# Tuning a minibinder against a Lancefieldella parvula helix-turn-helix domain protein

A leucine in one of the target's loops marks this binding site, with side chains from the binder's first and third helices gathered around it. The target is a helix-turn-helix domain protein from Lancefieldella parvula, and the design is a 79-residue minibinder ending in a hydrophobic tail.

Target sequence: MKGNSLGETIYSLRHSKGLTQEQLAEGICSPVSLSRIENGRQMPSKVILDALLSRLGASTYQLCDVFYQSDCQRSFNEITRRASLLIETGKIQQGLSLLESLDKNDASHALERQSVLLIQAAAQLKQNKDPEDSYVKLYEALELTKPHIDLSDFRHELLSPIEAEIIGLMVVALQQKEARIKAIRVGEELARNLSDQQSSSNDFMVVRINLEVNISSCLDLEGRFEEAAQHAYLARDLSIESHEQILLPVIFYLIGRSEFRSGNIEKARSIMQTIIPYMELIGQHDNAEMVRAFVEENLSA

Starting binder: MTENQIVRELAEIGVEFIKENPGVSAEELIDEIRRQARRLIRENGDFDEAKVMAMVLYYLPQYIMADLRNNGARLFYFL

A model of the two together, with the target as the first chain:
């Protein structure tokens, strides 16, 4: 077994005690589930993990002796990092092709498959393609570590940065599916979760900034303009405070739209004329075109 | 702090400790996380250290993978 130290540790402990999978799993989970856990194809729930370790006479302390030693894991992480960068910079097919180069065995474990599904869905959403399939991929990815999560009530769940990012992308998929009311509801539940957790991590902050931008956009399209403005200003403040400023021109587009909705036409025009050349300078050409279209349609008097 | 906030904070501390101490052993990592867990529990109430540590070690791989993927390559989405 390679690539999943949790499953390998459970396997090793079970064998050291002379237990079959059937004997270890009895009353805890099915032997098929235990086989998947040991092979790294399924993450156990915390309840199941605690029960398995208790029967093995082990603590979670013993699991760390085997973490982080896999050449396969290091290669996987580098490939997915590079693929994410390619997708973010607009080289979407290059990023997807790089993911296809992954060894099939490396991509079959729960955490690795979760990452691949996330990146694939992100690429599809950036192309504005197949939002139903993207939503399904994201739901599958989420279930790999959070089976049975209730998307109407998860404010108090402990989320990893990957799980939070998945739900954030589900909001985008719902928006593309024109399910904006649900997108707002899920998005606001995630925002409350992230706010309650008081994280200092930039991984969570990037998810939060993206989320606030997309909630604001959904609210504006629903005609809820005051709420849309509040989310845009929050995104601005979070972006500046965290120094994660790549979305700042888009945030000012949302603020400019709010000024337009409030009748402040000259301020809206000034904002739009400021961000267009900046978006071009930083390579956000599609965003610059979007803003130009808004100016032509709404501000060209 | 709630139990989930403590667990999240400790997982983040673990990720930062790995970044600040390249080549740190799993034993050294766990010892540092436990030290910080004892501090946070003392400061924030009667949480079970063993339960907190089990939760941290369960979630830590997810936090590490996210950080490794996002190191210099963050995904930003607007639609």
């Amino acid at each position: 077994m390679k690539g999943n130290s949790l499953g390998e540790t459970i396997y090793s402990l079970r064998h050291s005690k002379g237990l079959t999978q059937e004997q270890l799993a009895e009353g805890i989970c099915s032997p098929v589930s235990l086989s998947r856990i040991e092979n790294g194809r399924q993450m156990p729930s915390k309840v199941i993990l605690d029960a398995l370790l208790s029967r093995l006479g082990a603590s979670t302390y013993q699991l760390c002796d085997v973490f982080y030693q896999s050449d396969c894991q290091r290669s996987f992480n580098e490939i997915t990092r590079r693929a994410s960068l390619l997708i973010e910079t607009g080289k979407i097919q290059q990023g997807l092709s790089l993911l296809e180069s992954l060894d099939k065995n490396d991509a079959s474990h729960a955490l690795e498959r979760q990452s691949v599904l996330l990146i694939q869905a992100a690429a599809q959403l950036k192309q504005n393609k197949d939002p139903e399939d993207s939503y399904v991929k994201l739901y599958e990815a989420l279930e790999l570590t959070k089976p049975h999560i209730d998307l109407s009530d998860f404010r108090h769940e402990l989320l990893s940065p990957i799980e939070a990012e998945i739900i954030g992308l589900m909001v985008v998929a719902l928006q593309q599916k024109e399910a904006r009311i649900k997108a707002i509801r899920v998005g606001e539940e995630l925002a409350r979760n992230l706010s309650d957790q008081q994280s200092s991590s930039n991984d969570f902050m990037v998810v939060r900034i993206n989320l606030e931008v997309n909630i604001s956009s959904c609210l504006d399209l629903e005609g809820r303009f005051e709420e849309a403005a509040q989310h845009a200003y929050l995104a601005r403040d979070l972006s500046i405070e965290s120094h994660e400023q790549i979305l700042l021109p888009v945030i000012f587009y949302l603020i400019g739209r709010s000024e337009f909705r409030s009748g402040n036409i000259e301020k809206a025009r000034s904002i739009m004329q400021t961000i267009i050349p900046y978006m071009e300078l930083i390579g956000q050409h599609d965003n610059a075109e979007m803003v130009r279209a808004f100016v032509e349609e709404n501000l060209s008097a | 702090m709630t139990e989930n906030q403590i667990v999240r904070e400790l997982a983040e501390i673990g990720v930062e400790f790995i970044k600040e101490n390249p080549g740190v052993s799993a034993e050294e990592l766990i010892d540092e996380i436990r030290r910080q867990a004892r501090r946070l529990i003392r400061e924030n109430g009667d949480f079970d250290e063993a339960k907190v540590m089990a939760m941290v070690l369960y979630y830590l791989p997810q936090y590490i993978m996210a950080d490794l993927r996002n190191n210099g390559a963050r995904l930003f989405y607007f639609l």

The structures are computed rather than measured, and whether binding rises, falls or holds is likewise predicted computationally. Each step mutates the running best, initially the starting binder.

## Y59→D

Q: Binder Y59, in helix 3, hydrogen-bonds to target K146 and rests against L158. How does aspartate fare there?

A: It ranks worse and is dropped. D59 forms a salt bridge with target K46 but keeps neither old contact, and binder Y63 loses its hydrogen bond to the target's L159 backbone. The ion pair apparently cannot repay these losses.

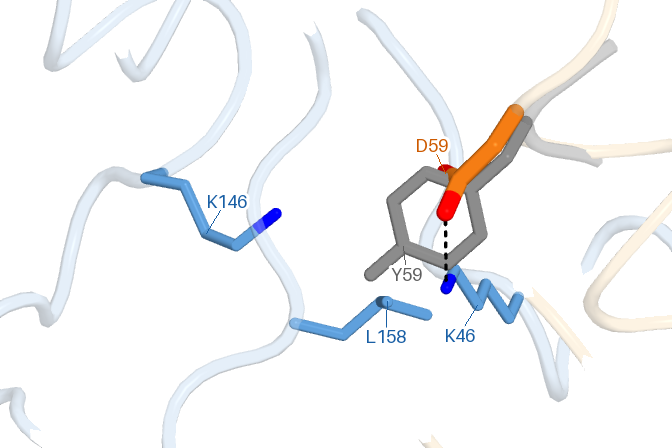
Y59→D, with the old side chain gray, the new one orange, and target K46, K146 and L158 blue. These views use one predicted model apiece and draw its polar contacts as dashes; the description keeps to bonds found in a majority of the models.

## L75→I

Q: In the binder's tail, L75 lies against target S84, I87 and E88, and its backbone hydrogen-bonds to N210. What does its isomer do?

A: The ranking barely moves, so leucine stays. I75 touches target S84, I87 and A122 without the backbone bond, suggesting that either hydrophobic shape fits.

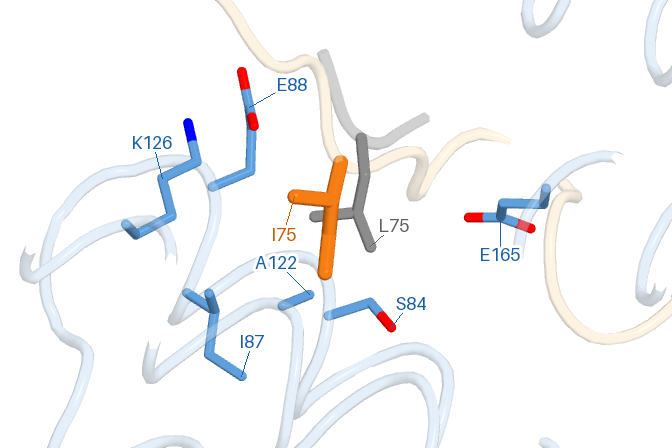
L75→I near target S84, I87, E88 and A122.

## N4→F/I30→M/M55→D

Q: Binder N4 (helix 1) touches target L158 and hydrogen-bonds to the H156 backbone. Binder I30 (helix 2) meets target Y61 and C64, and binder M55 (helix 3) meets target K46. What follows from replacing them together?

A: The calculation strongly disfavors the set, which is discarded. F4 keeps the leucine contact but loses the hydrogen bond, while M30 and D55 find no lasting partners. Any of these losses could contribute.

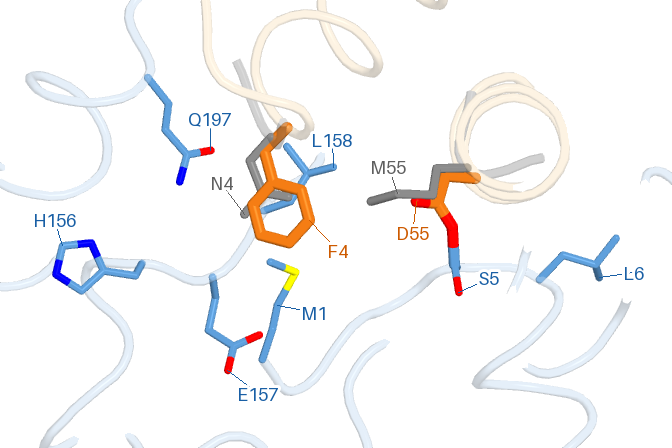
N4→F and M55→D, with target S5, H156 and L158.

## M65→F

Q: M65, in binder helix 3, sits among target L111, E112 and I162. How does an aromatic ring compare?

A: Phenylalanine ranks worse, and methionine stays. F65 reaches target F67 and Q73 but leaves I162, while binder R69 loses touch with target T80 and I119. A flexible chain may fit this space better than a rigid ring.

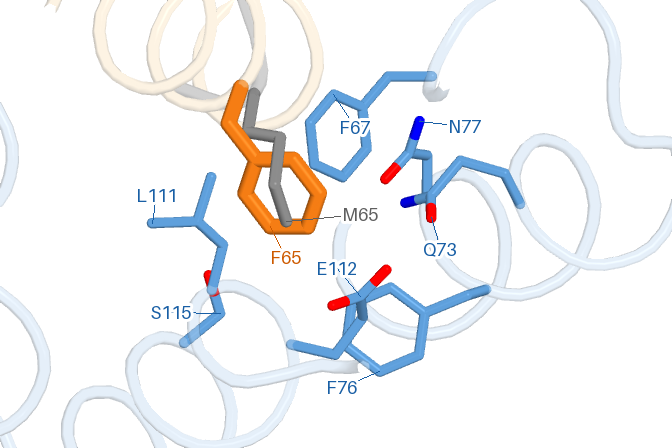
M65→F among target F67, Q73, L111 and E112.

## M55→R

Q: Binder M55 leans on target K46. What happens with arginine in its place?

A: This mutation is favored by the calculation and enters the running best. R55 only grazes target L158, so its own contacts do not explain the gain. The effect may be indirect: binder Y59 acquires a hydrogen bond to the target's L158 backbone, although binder Y58 loses one to target P44.

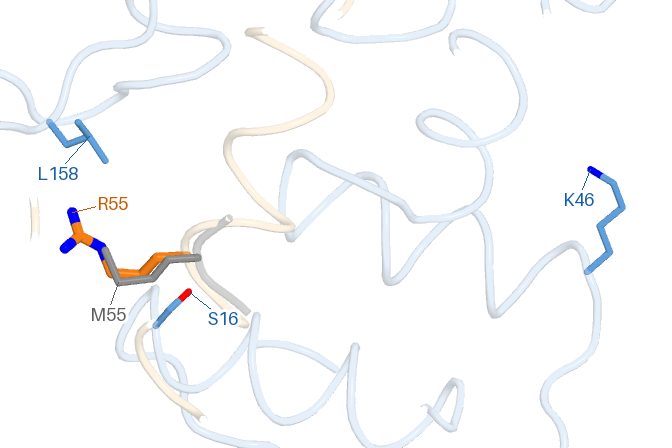
M55→R with target S16, K46 and L158.

## Y77→F

Q: The binder's tail residue Y77 touches target L169, and its backbone hydrogen-bonds to N210 and N214. What does removing its hydroxyl do?

A: The design ranks better and becomes the running best. F77 keeps those contacts and adds target A122, L125, K126 and V172. Without a polar tip to satisfy, the ring probably settles more easily into this largely nonpolar patch.

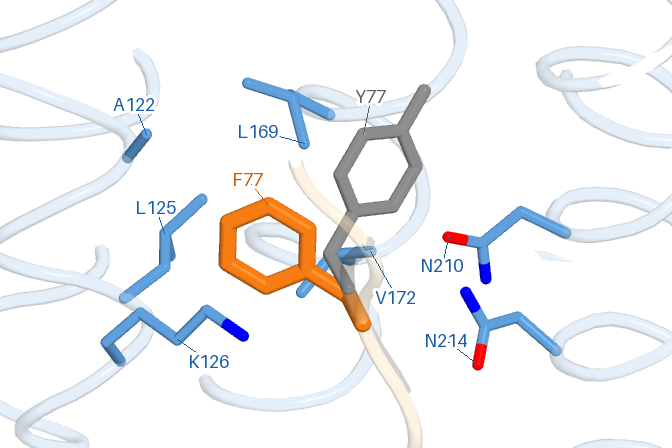
Y77→F among target A122, L125, K126, L169 and V172.

## R55→V/Y59→V/Y63→E

Q: Along binder helix 3, R55 grazes target L158, Y59 hydrogen-bonds to target K146 and L158, and Y63 covers target S160, P161 and F204. How do two valines and a glutamate fare?

A: They rank far worse and are not kept. V55 touches target S5, V59 meets target L158 without either hydrogen bond, and E63 retains only target P161. Lost bonds and aromatic packing are plausible causes, though no single mutation can be blamed.

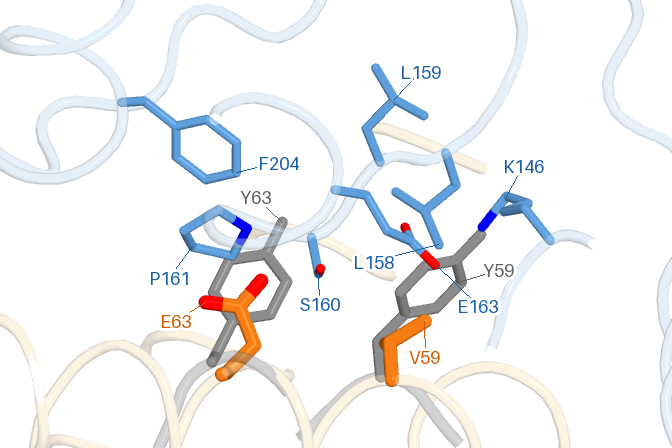
Y63→E and Y59→V beside target K146, L158, P161 and F204.

## E12→D

Q: E12, in binder helix 1, hydrogen-bonds to target S199. Does shortening the acid matter?

A: Aspartate is disfavored, so glutamate remains. The bond survives, but binder I18 and V24 lose contact with target F67, and binder L60 with target L63. The shorter reach may shift the binder, at a cost that new contacts elsewhere do not cover.

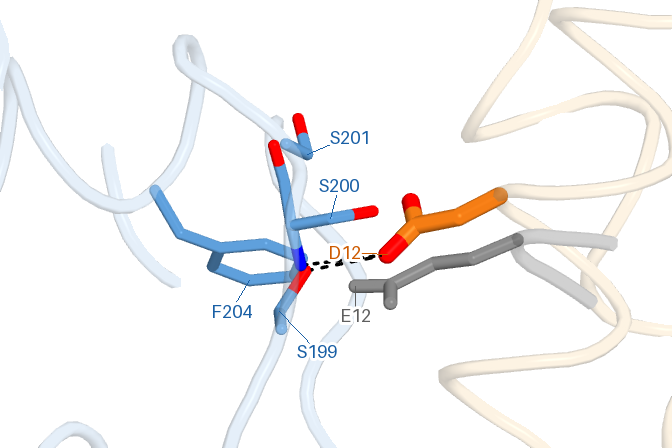
E12→D near target S199, S201 and F204.

## V24→H

Q: V24, in a binder loop, touches target F67. What does histidine bring?

A: The result is about even, and valine stays. H24 hydrogen-bonds to target Q69, while neither it nor binder I18 now touches target F67. The polar gain seems to offset the lost packing.

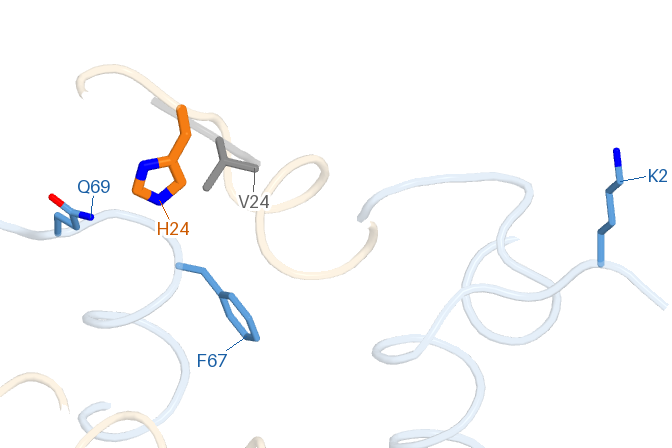
V24→H with target F67 and Q69.

## L79→S

Q: The binder's terminal L79 rests against target V172, Q175 and Q176. How does a small polar residue compare?

A: It ranks about the same, leaving the running best unchanged. S79 hydrogen-bonds to target Q175, so this partly polar surface appears to accept either chemistry.

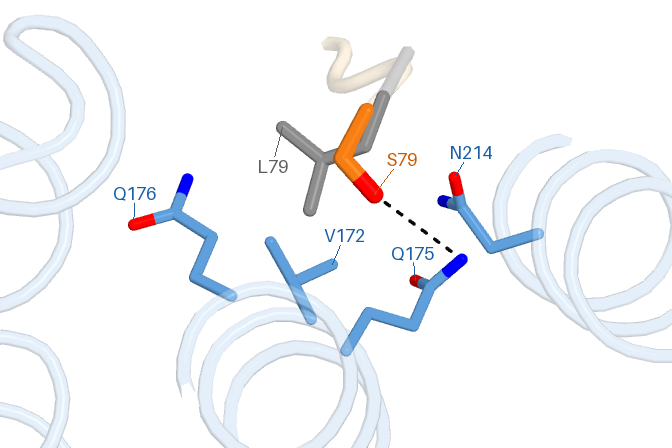
L79→S beside target V172, Q175 and Q176.

## R8→Y

Q: R8, in binder helix 1, lies along target Q197 and S199 and hydrogen-bonds to the Q197 backbone. What does tyrosine do here?

A: The calculation disfavors it, and arginine is retained. Y8 touches target L158, Q197 and F204 and bonds to the L159 backbone, but binder Y59 loses its bond to target L158. The tyrosines may compete for the same loop.

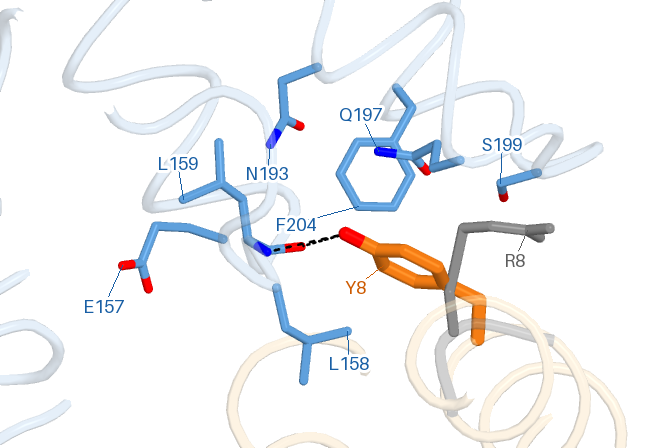
R8→Y among target L158, L159, Q197 and F204.

## Y58→F/R69→E/F76→G

Q: In binder helix 3, Y58 hydrogen-bonds to the target's T145 backbone and R69 forms a salt bridge with target E165. The tail's F76 touches target E88, V206, I246 and L247, and its backbone bonds to E88 and K126. What if all three change?

A: The combination ranks far worse and is dropped. The binder shifts position, F58 and G76 make only glancing contacts, and E69 trades the salt bridge for a hydrogen bond to target S115. Glycine may loosen the tail, but its share cannot be separated from the others.

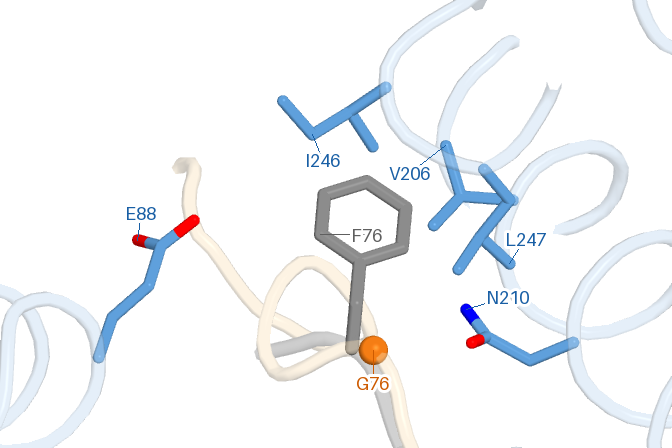
F76→G with target E88, V206, I246 and L247.

## Y63→F/R69→Q/A73→R

Q: Binder Y63 covers target S160, P161 and F204, binder R69 pairs with target E165, and binder A73, just past helix 3, touches target R81. How does this set of replacements fare?

A: Favored by the calculation, it becomes the running best. F63 keeps the ring's contacts, Q69 hydrogen-bonds to target T80 and S115, and R73 brushes target V206 and I246. No mutation earns individual credit, but the hydroxyl and salt bridge appear dispensable in this combination.

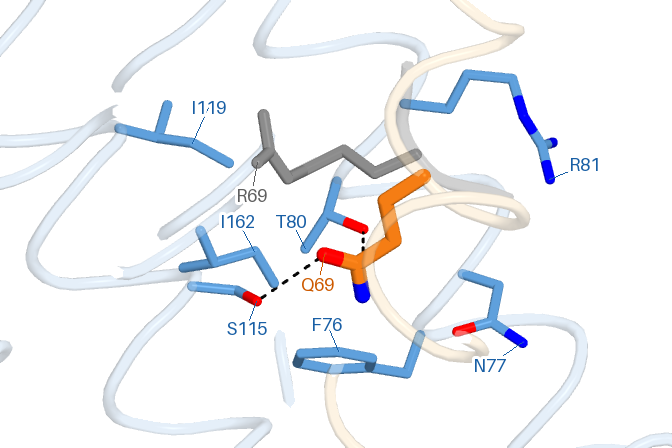
R69→Q near target T80, R81 and S115.

## I64→L

Q: I64, in binder helix 3, has no consistent target partner. Does leucine change anything?

A: The two rank about level, so isoleucine stays. L64 reaches target V66, a contact that seemingly adds little.

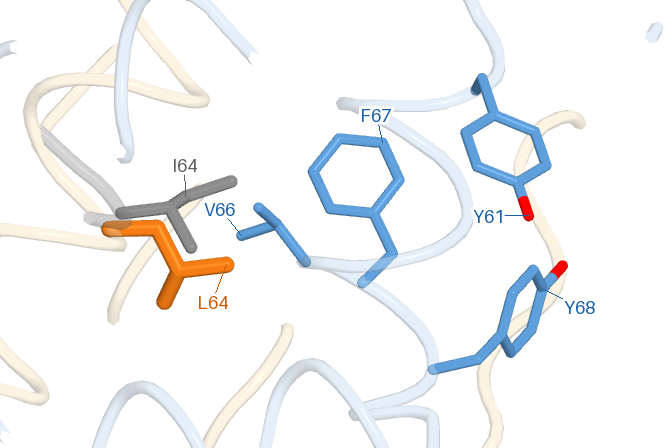
I64→L beside target Y61, V66 and F67.

## Q62→F

Q: Binder Q62, in helix 3, fits against target L111, T145 and S160 and hydrogen-bonds to that serine. How does phenylalanine compare?

A: It is strongly disfavored and set aside. F62 has the same neighbors, but the hydrogen bond disappears and the binder moves. This spot probably needs a slimmer, polar side chain.

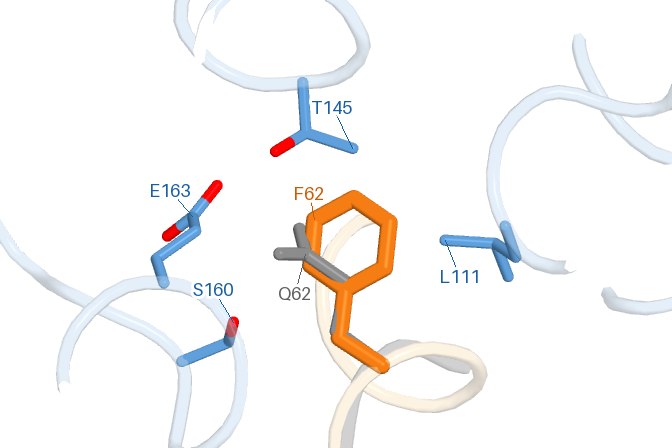
Q62→F among target L111, T145 and S160.

## Y59→L

Q: Binder Y59 rests on target L158 and hydrogen-bonds to its backbone and to target K146. What happens with leucine?

A: The design ranks worse, so tyrosine stays. L59 still touches target L158 but makes neither bond. Taken with the aspartate result, this suggests that the position rewards packing and a far-reaching polar tip together.

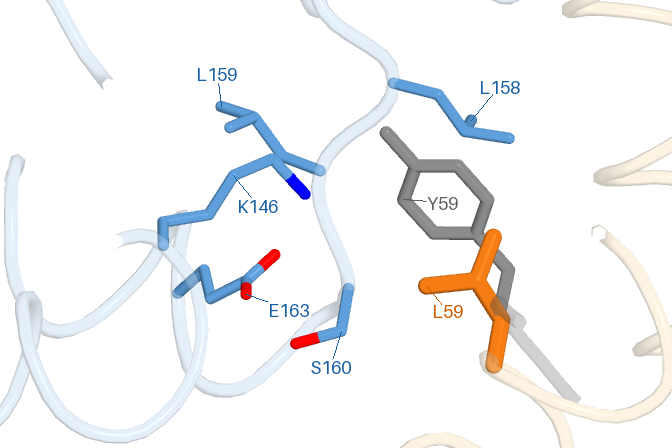
Y59→L with target K146, L158 and L159.

## The resulting design

The overall best carries M55→R/Y63→F/R69→Q/A73→R/Y77→F. It ranks far better than the start, and its interface is predicted with confidence.

Final binder: MTENQIVRELAEIGVEFIKENPGVSAEELIDEIRRQARRLIRENGDFDEAKVMARVLYYLPQFIMADLQNNGRRLFFFL

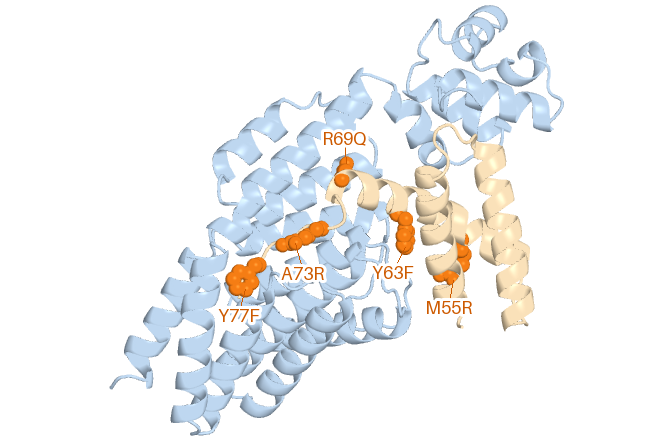
The final complex, with the target pale blue, the binder pale orange and the mutated side chains as orange spheres.

## What this target wants

The predictions favor a binder that combines packing with hydrogen bonds around the target's L158 loop. On binder helix 3, that means tyrosine at 59, glutamine at 62 and flexible methionine at 65. An aromatic ring at 63 and glutamine at 69 also appear suitable, though both were tested only in combinations. Arginine is preferred at 55 despite little direct contact. On helix 1, the long polar side chains of R8 and E12 suit the stretch around target S199.

In the binder's tail, phenylalanine is favored over tyrosine at 77. The tail's exact placement is less certain: in the final model, binder F78 occupies the patch around target L169, while binder F77 lies on target L247 and V250. Binder positions 24, 64, 75 and 79 tolerate the substitutions tried.

The predictions argue against new aromatic rings at binder positions 8, 62 and 65, a shorter acid at 12, and giving up the tyrosine at 59.